Editing a nanobody against a plant BMT5-like protein

The surface this nanobody covers is made mostly of loops: one rich in aromatic side chains, another mixing glycine, serine and charged residues, with helices around the rim. It belongs to a 25S rRNA (uridine-N(3))-methyltransferase BMT5-like domain-containing protein from flowering plants (Mesangiospermae), and the sequence may represent just one domain. All structures and binding effects here are computed, not measured.

Target: MGEIFKLDNELGESEKWIQHYSSHHKILLVGEGDFSFAACSAKSFGSADNKVATSLDSKELLMAKYSRAASNLKELEESGCTILHEVDAHTMSQHPMLYSKSFDRIVFNFPHAGFHFNYREHDLFLIQRHQELVRGFLKSAMNMLKENGEIHVTHKTAYPFNRWEIEMLGVGFGLRLVEKVPFYLWHYPGYQNKRGDGSRCDESFPVGVCSSFKFAKK

Starting nanobody: QVQLVETGGGLVQAGGSLRLSCAASGSILFINEMGWFRQAPGKEREFVATITRRGGRTYYADSVKGRFTISRDNGKNMVYLQMHSLKPEDTAIYYCAALDSSSYDSGDYKVYWGQGTQVTVSS

Here is the predicted structure of the unmutated complex.
């Protein structure tokens, strides 16, 4: 047996990083689109057996919506990632596969509650629906967070998205904002930020000025 | 490319109950939200209730909250409006609506409408 290479691999299973995320972190990814963010992370880590990737879509809907979903799911399965479909951010802490699990990082990139008839992104009614989604996510995530873990929300920060007041939502649950850092799409090779809804769901949207909001328990 | 067919309208006494149904067909895979609107003679079409495709979240106009319940049948692409404690002011044509919207751009959405079904509430 190639003992020297095997020992180097086991000793060389040292921590790998992509931006804020470590191969050693137990990570819950919430609200995945085509699962390209999860796939990007798994590729950077070399394995994903301590990662859970979730989306709200059924598998059937996911495959119909996104041209790259099949290949991303295959990569994740081969990397040992747990993939969960039909996971609602409001109730995920009660999910049978997530019940009593805790995570070092819980990540929701670009949460969006969808549209309502005749309302635009700048309308208070629609903003309040988005805030309700983020609140539901934060409430569930707090119940699943390790003592020293972090919850990350990546969000556009230019008008009108700045009116979602993401920091205030976290503080309202007694979370502390650890850091607010600029988000750059090119830091995540292969990630495709999908519109996620409607007939253009598989098209990307311009991220513009956006940040990752990092929260921790007080 | 989305067809919506309403059924269940009719004449009912004040205080009565009625159930409306909406059958959706065609290119329905990408519909974000479905719902009910109503239009009384000489008035603007008004929001009544909506239900999201993802997560099944419901929203109601203040005028019907507590009296009307919107629901859906996951297996048949049916949306229902259960109406209780009906009042003469609920008299209107009720339209089923379906929303196709791709986030971040108001120019991206399209609303599909059904033909409408008459609800008449007698005093």
């Amino acid at each position: 047996m190639g003992e020297i290479f095997k020992l180097d691999n086991e000793l060389g299973e040292s921590e790998k990083w992509i931006q804020h995320y470590s191969s050693h972190h137990k990570i819950l990814l919430v609200g995945e689109g085509d699962f390209s963010f999860a796939a990007c992370s798994a590729k950077s880590f070399g394995s994903a057996d301590n990662k859970v990737a979730t989306s709200l879509d059924s598998k059937e809907l996911l495959m119909a919506k996104y041209s790259r979903a099949a290949s991303n799911l295959k990569e994740l399965e081969e990397s040992g990632c747990t993939i969960l479909h039909e996971v609602d951010a409001h109730t995920m802490s009660q999910h049978p596969m997530l019940y009593s699990k805790s995570f070092d990082r819980i990540v929701f990139n670009f949460p969006h509650a969808g549209f309502h008839f005749n309302y635009r992104e700048h309308d208070l009614f629609l903003i309040q629906r988005h805030q309700e989604l983020v609140r539901g996510f934060l409430k569930s995530a707090m119940n699943m967070l390790k003592e020293n873990g972090e919850i990350h929300v990546t969000h556009k920060t230019a008008y009108p998205f700045n009116r979602w007041e993401i920091e205030m939502l976290g503080v309202g649950f007694g979370l502390r904002l650890v850091e607010k850092v600029p988000f750059y799409l090119w830091h995540y090779p292969g990630y495709q930020n999908k519109r996620g809804d409607g007939s253009r769901c598989d098209e990307s949207f311009p991220v513009g000025v956006c940040s990752s909001f990092k929260f921790a328990k007080k | 490319q989305v067809q919506l067919v309403e059924t269940g309208g009719g004449l009912v006494q004040a205080g009565g109950s009625l159930r409306l149904s909406c059958a959706a067909s065609g290119s329905i895979l990408f519909i974000n939200e479905m719902g009910w609107f109503r239009q009384a003679p000489g008035k603007e079409r008004e929001f009544v209730a909506t239900i999201t495709r993802r997560g099944g979240r419901t929203y109601y106009a203040d005028s019907v909250k507590g009296r009307f319940t919107i629901s859906r049948d996951n297996g048949k692409n049916m949306v229902y409006l259960q109406m209780h404690s009906l009042k003469p002011e609920d008299t209107a044509i009720y339209y089923c609506a379906a929303l196709d919207s791709s986030s971040y751009d108001s120019g991206d959405y399209k609303v599909y409408w059904g033909q409408g079904t008459q609800v008449t509430v007698s005093s």

Numbering runs sequentially along each chain, without an antibody scheme. Each candidate carries one edit to the binder and is compared with the baseline, the best design so far.

Q: In the binder's CDR3, Asp100 lies against target Gly198 and Ser199 and hydrogen-bonds to the backbone and side chain of Ser199. What does p.Asp100Leu do?

A: Computed binding goes down sharply, and the edit is dropped. The candidate has no reliable pose, so its contacts are unknown. Leucine is similar in size but its side chain cannot hydrogen-bond, which probably leaves Ser199 without a partner.

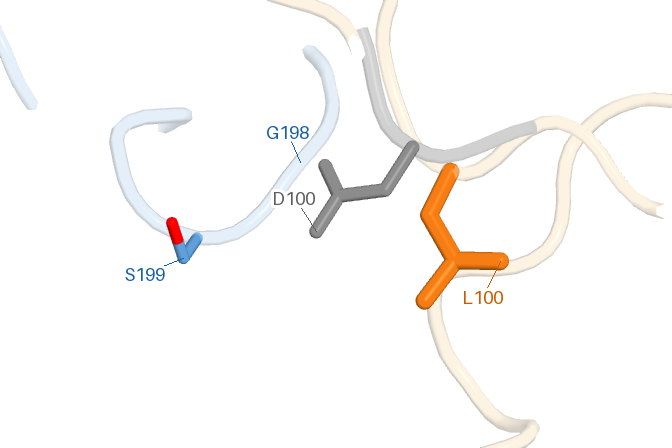
The p.Asp100Leu edit beside target Gly198 and Ser199, with the old side chain gray, the new one orange and target residues blue. Dashes in these pictures mark polar contacts in a single prediction; the text counts only contacts that most of the models share.

Q: Arg54 in CDR2 touches target Leu56 and forms a salt bridge with Asp57, but sits near the like charge of Lys65. How does p.Arg54His fare?

A: It ranks about level, and the baseline stays. Histidine keeps the Leu56 contact and hydrogen-bonds to Asp57. Elsewhere, binder Phe30 gains a backbone bond with target Gly198, while binder Ser102 loses its hold on Asp197 and Arg200. Giving up both an attraction and a repulsion may roughly cancel out.

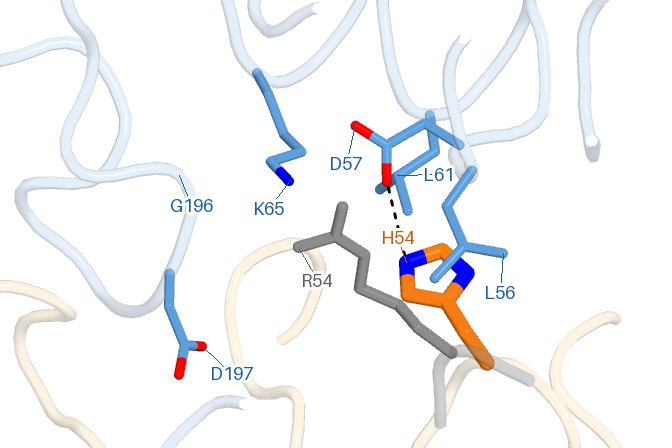
The p.Arg54His edit among target Leu56, Asp57, Leu61 and Lys65.

Q: Asn32 in CDR1 rests on target Asp197 and hydrogen-bonds to it. What follows from p.Asn32His?

A: The predicted effect is strongly negative, so asparagine stays. No dependable pose emerges. Histidine can also donate a hydrogen bond, so the likelier trouble is fitting its bulkier ring against this loop.

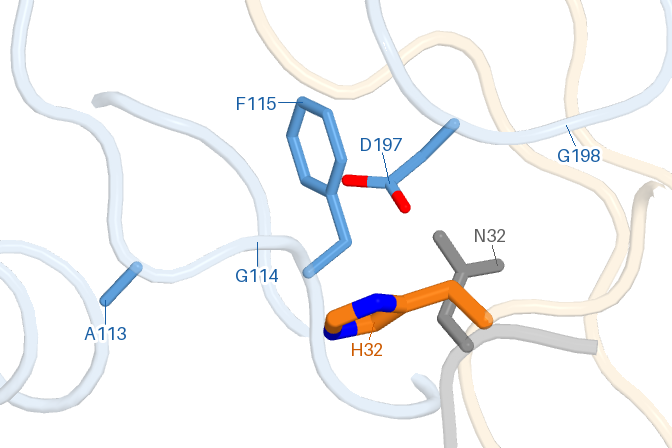
The p.Asn32His edit near target Phe115, Asp197 and Gly198.

Q: Ser101 in CDR3 touches target Phe115 and makes a backbone-to-backbone hydrogen bond with Gly198. Where does p.Ser101Thr rank?

A: It ranks lower and is set aside, with its placement uncertain. Threonine keeps the hydroxyl but adds a branching methyl, which may crowd a residue lying between two target loops.

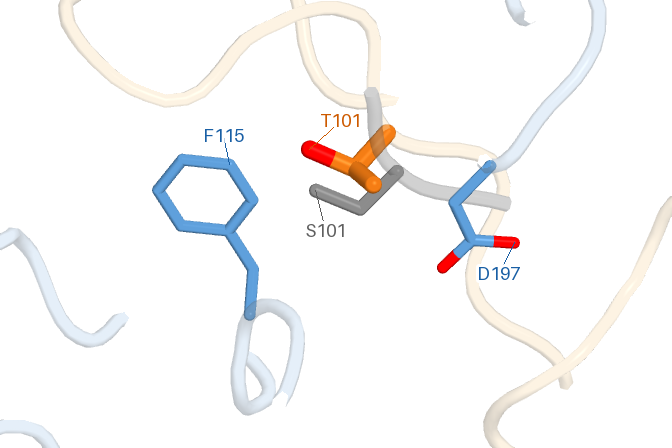
The p.Ser101Thr edit with target Phe115 and Asp197.

Q: Tyr109 in CDR3 only grazes target Asn118 and Arg120. What happens with p.Tyr109Val?

A: Computed binding is essentially unchanged, and the edit is not kept. Valine finds no lasting target contact, though binder Ser103 gains a hydrogen bond to target His112. The tyrosine ring apparently contributes little here.

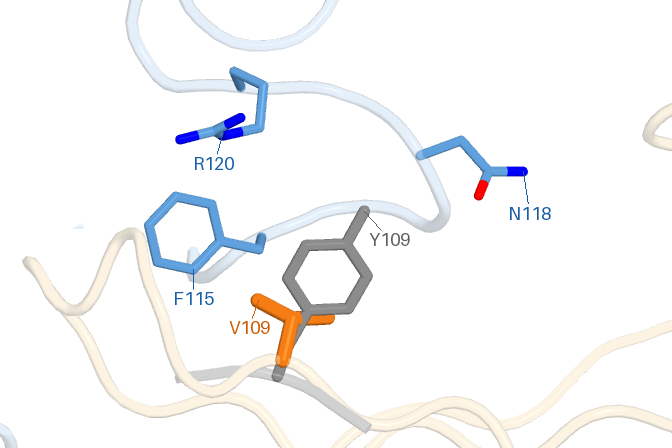
The p.Tyr109Val edit near target Phe115, Asn118 and Arg120.

Q: Tyr104 in CDR3 nestles against target His112, Lys156, Phe161 and Phe205. What is the effect of p.Tyr104Gly?

A: The candidate underperforms in silico and is discarded. Its pose is unresolved, but glycine has no side chain to fill this largely aromatic patch, and it may also loosen the binder's loop.

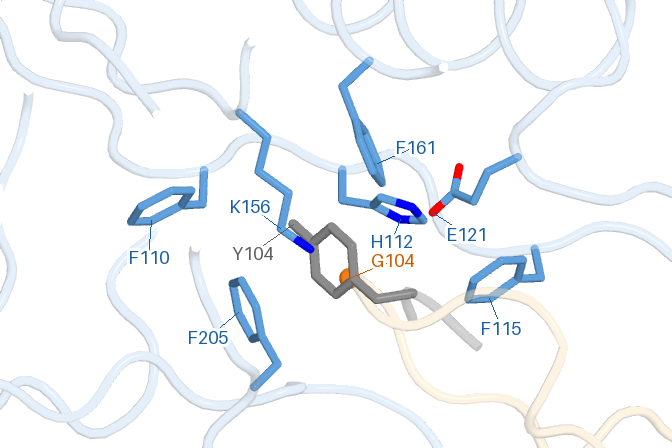
The p.Tyr104Gly edit among target His112, Lys156, Phe161 and Phe205.

Q: Ser106 in CDR3 makes only glancing contact with target Arg120. How does p.Ser106Gly compare?

A: The modelled interface holds about even, and the baseline stands. Glycine has no consistent target contact, while binder Tyr104 trades its contact with Phe161 for one with Arg195. The serine side chain seems dispensable in this design.

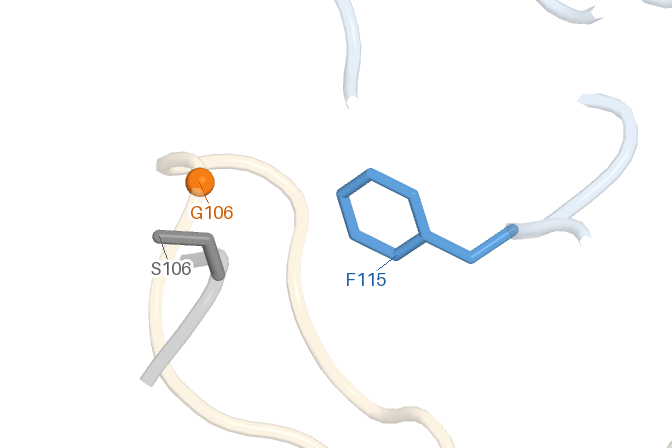
The p.Ser106Gly edit near target Phe115, with the old binder overlaid on the new pose.

Q: Gly35 in CDR1 lies just within reach of target Phe117. What comes of p.Gly35Ala?

A: The modelled interface deteriorates, so glycine remains. The candidate cannot be placed with confidence. Binder Glu33, Phe37, Thr50, Ala97, Leu99 and Val111 already surround Phe117, and even a methyl may take up space that the ring needs.

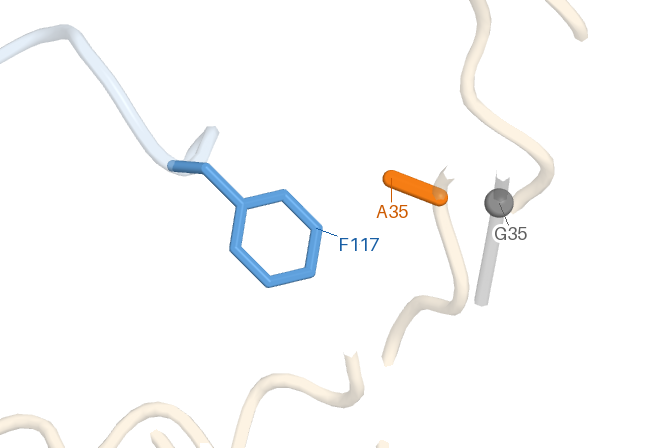
The p.Gly35Ala edit beside target Phe117.

Q: Ser102 in CDR3 contacts target Arg195 and Arg200 and hydrogen-bonds to the backbone of Asp197 and Arg200. What does p.Ser102Val bring?

A: The predicted effect is negative, and the edit is left behind. There is no trustworthy pose to inspect. Valine presumably suits this polar spot poorly, replacing the hydroxyl with a branched, nonpolar group.

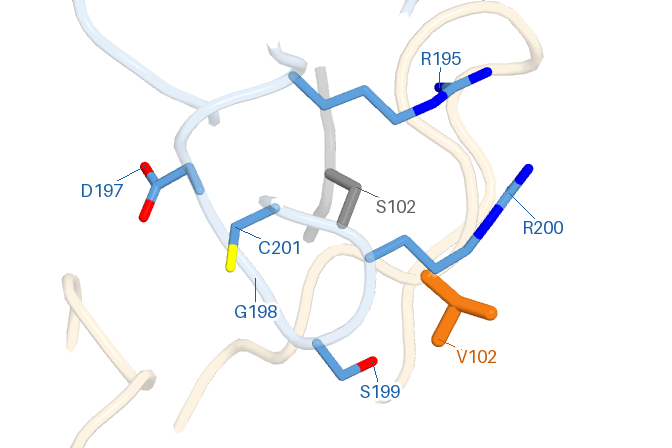
The p.Ser102Val edit, superimposed on the earlier design's pose, with target Arg195, Asp197 and Arg200.

Q: Binder Asp100 still touches target Gly198 and hydrogen-bonds to Ser199. How does p.Asp100Gly turn out?

A: It ranks far lower, lacks a settled pose and is rejected. Leucine and glycine differ greatly in size, yet neither offers a polar side chain, which points to hydrogen bonding with Ser199 as the shared loss.

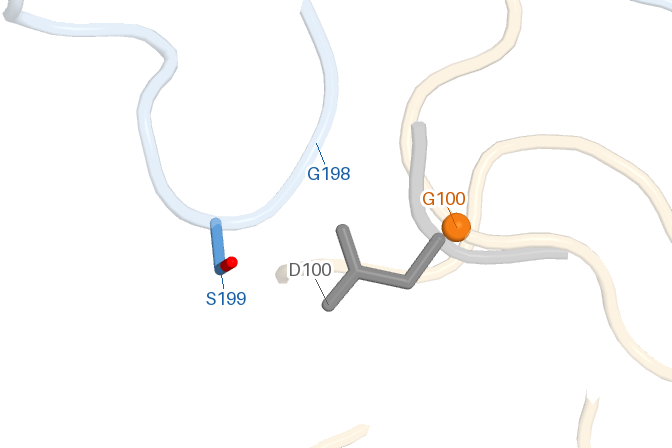
The p.Asp100Gly edit, superimposed on the earlier design's pose, with target Gly198 and Ser199.

Q: Val111 in CDR3 leans on target Phe117. What does p.Val111Ile change?

A: The ranking scarcely moves, so valine stays. Isoleucine touches the same ring, suggesting that either branched hydrophobic side chain serves.

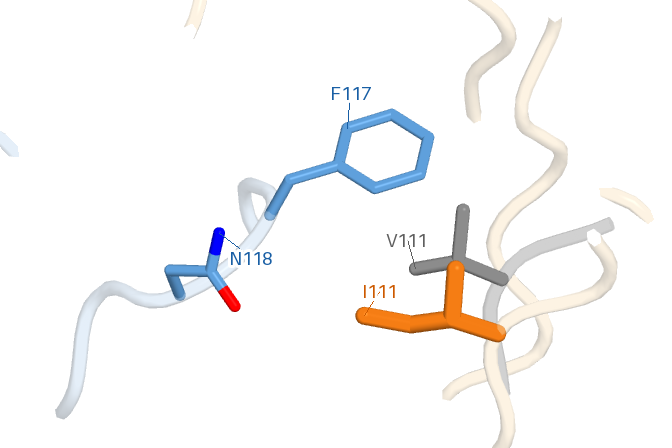
The p.Val111Ile edit next to target Phe117 and Asn118.

Q: Ser103 in CDR3 touches target His112 and hydrogen-bonds to the backbone of Arg195. What results from p.Ser103Lys?

A: This candidate outperforms in silico and becomes the baseline. Lysine hydrogen-bonds to the His112 backbone and lies along His112, Arg195 and Asp197, while its own backbone bonds with Arg195. Its length probably helps it bridge the two target loops, and its positive charge may suit nearby Asp197. The gain comes although binder Phe30 leaves target Lys65 and binder Asn32 loses its hydrogen bond to Asp197.

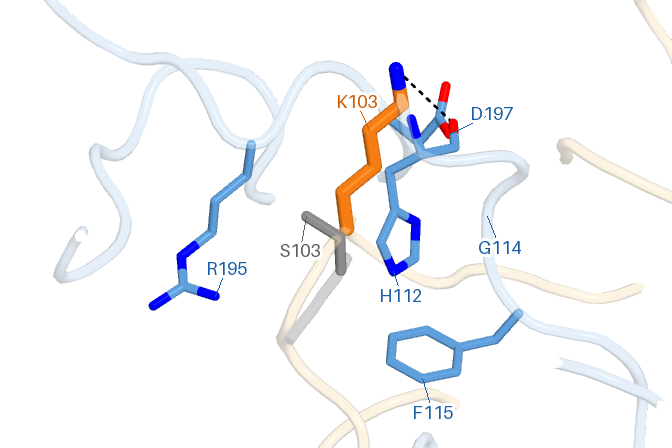
The p.Ser103Lys edit among target His112, Gly114, Arg195 and Asp197.

Q: Binder Gly35, at the edge of target Phe117 in the starting design, is unchanged in this baseline. What about p.Gly35Leu?

A: The modelled interface deteriorates greatly, and the edit is dropped. No convincing pose is found. Leucine costs more than alanine did, albeit on a different baseline, which fits a site with no spare room.

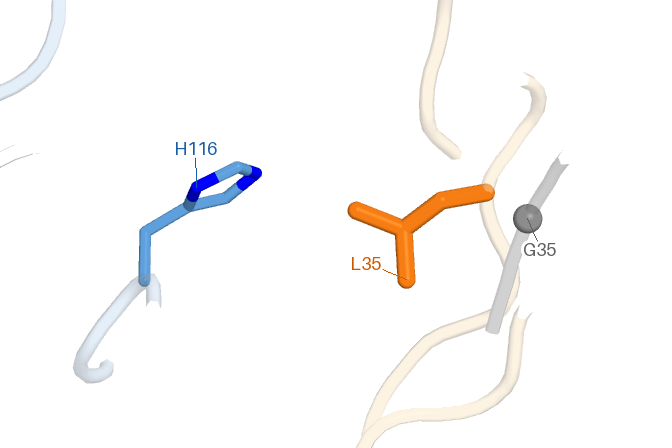
The p.Gly35Leu edit near target His116.

Q: In the current baseline, binder Tyr109 hydrogen-bonds to the backbone of target Asn118. How does p.Tyr109Arg do?

A: Computed binding goes up, and the edit is carried forward with Lys103. Arginine lies against target Phe115 and hydrogen-bonds to the backbone of Phe117 and Tyr119. Binder Thr50 also gains a hydrogen bond to His116, while binder Ser101 loses its backbone bond with Gly198. A long hydrogen-bond donor likely reaches backbone carbonyls in a way that neither tyrosine nor valine can.

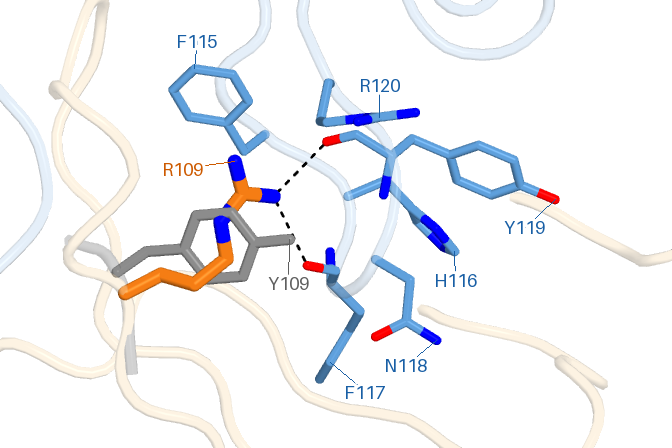
The p.Tyr109Arg edit along target Phe115, Phe117, Asn118 and Tyr119.

Q: With Lys103 and Arg109 in place, binder Asp100 touches target Gly198 and bonds to both the backbone and side chain of Ser199. Where does p.Asp100Asn land?

A: It ranks higher and becomes the baseline. Asparagine retains only the bond to the Ser199 backbone. Elsewhere, binder Glu33 and Leu99 gain contacts with target His116 and Lys103 with Gly114, while Thr50 loses its His116 hydrogen bond and Lys103 its backbone-to-backbone bond with Arg195. These shifts do not clearly explain the gain. Unlike leucine and glycine, asparagine preserves a short polar side chain, and shedding a negative charge near target Asp197 may help.

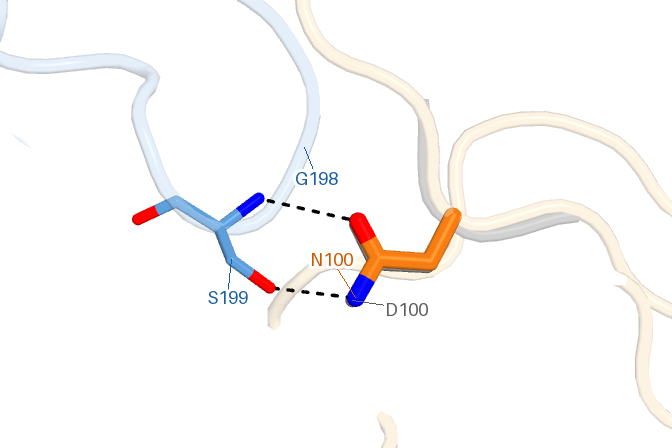
The p.Asp100Asn edit beside target Gly198 and Ser199.

The best design overall combines p.Ser103Lys, p.Tyr109Arg and p.Asp100Asn, all in CDR3. It ranks far higher than the start, and its interface is predicted with confidence.

Final nanobody: QVQLVETGGGLVQAGGSLRLSCAASGSILFINEMGWFRQAPGKEREFVATITRRGGRTYYADSVKGRFTISRDNGKNMVYLQMHSLKPEDTAIYYCAALNSSKYDSGDRKVYWGQGTQVTVSS

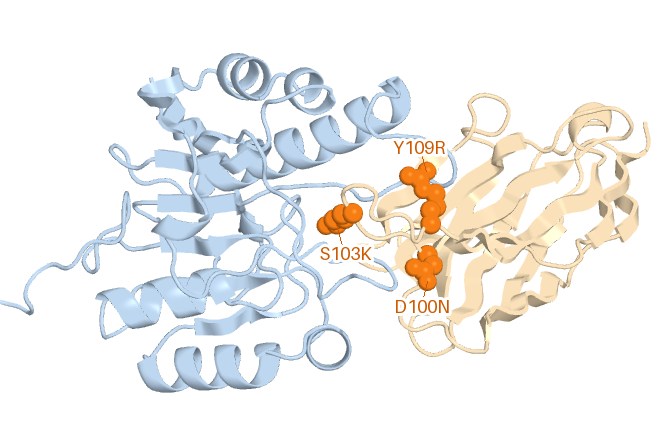
The whole final complex, with the target pale blue, the binder pale orange and side chains that differ from the start as orange spheres.

The predictions favor a binder that grips both target loops. Around target Phe115 to Phe117, they favor a largely hydrophobic cradle from binder Phe37, Phe47, Ala97, Leu99 and valine or isoleucine at 111, with glycine at 35 leaving room. Along target Arg195 to Arg200, they favor small polar side chains: asparagine at binder positions 32 and 100, and serine at 101 and 102. Long, positive side chains at 103 and 109 reach the target backbone, and Tyr104 covers the patch around target Phe161 and Phe205. Binder Glu33 forms a modelled salt bridge with target Arg129, though no candidate tests it, and positions 54 and 106 tolerate the edits tried.

The changes to avoid, by these predictions, are added bulk at binder positions 32, 35 and 101, loss of the polar side chain at 100 or 102, and removal of the ring at 104.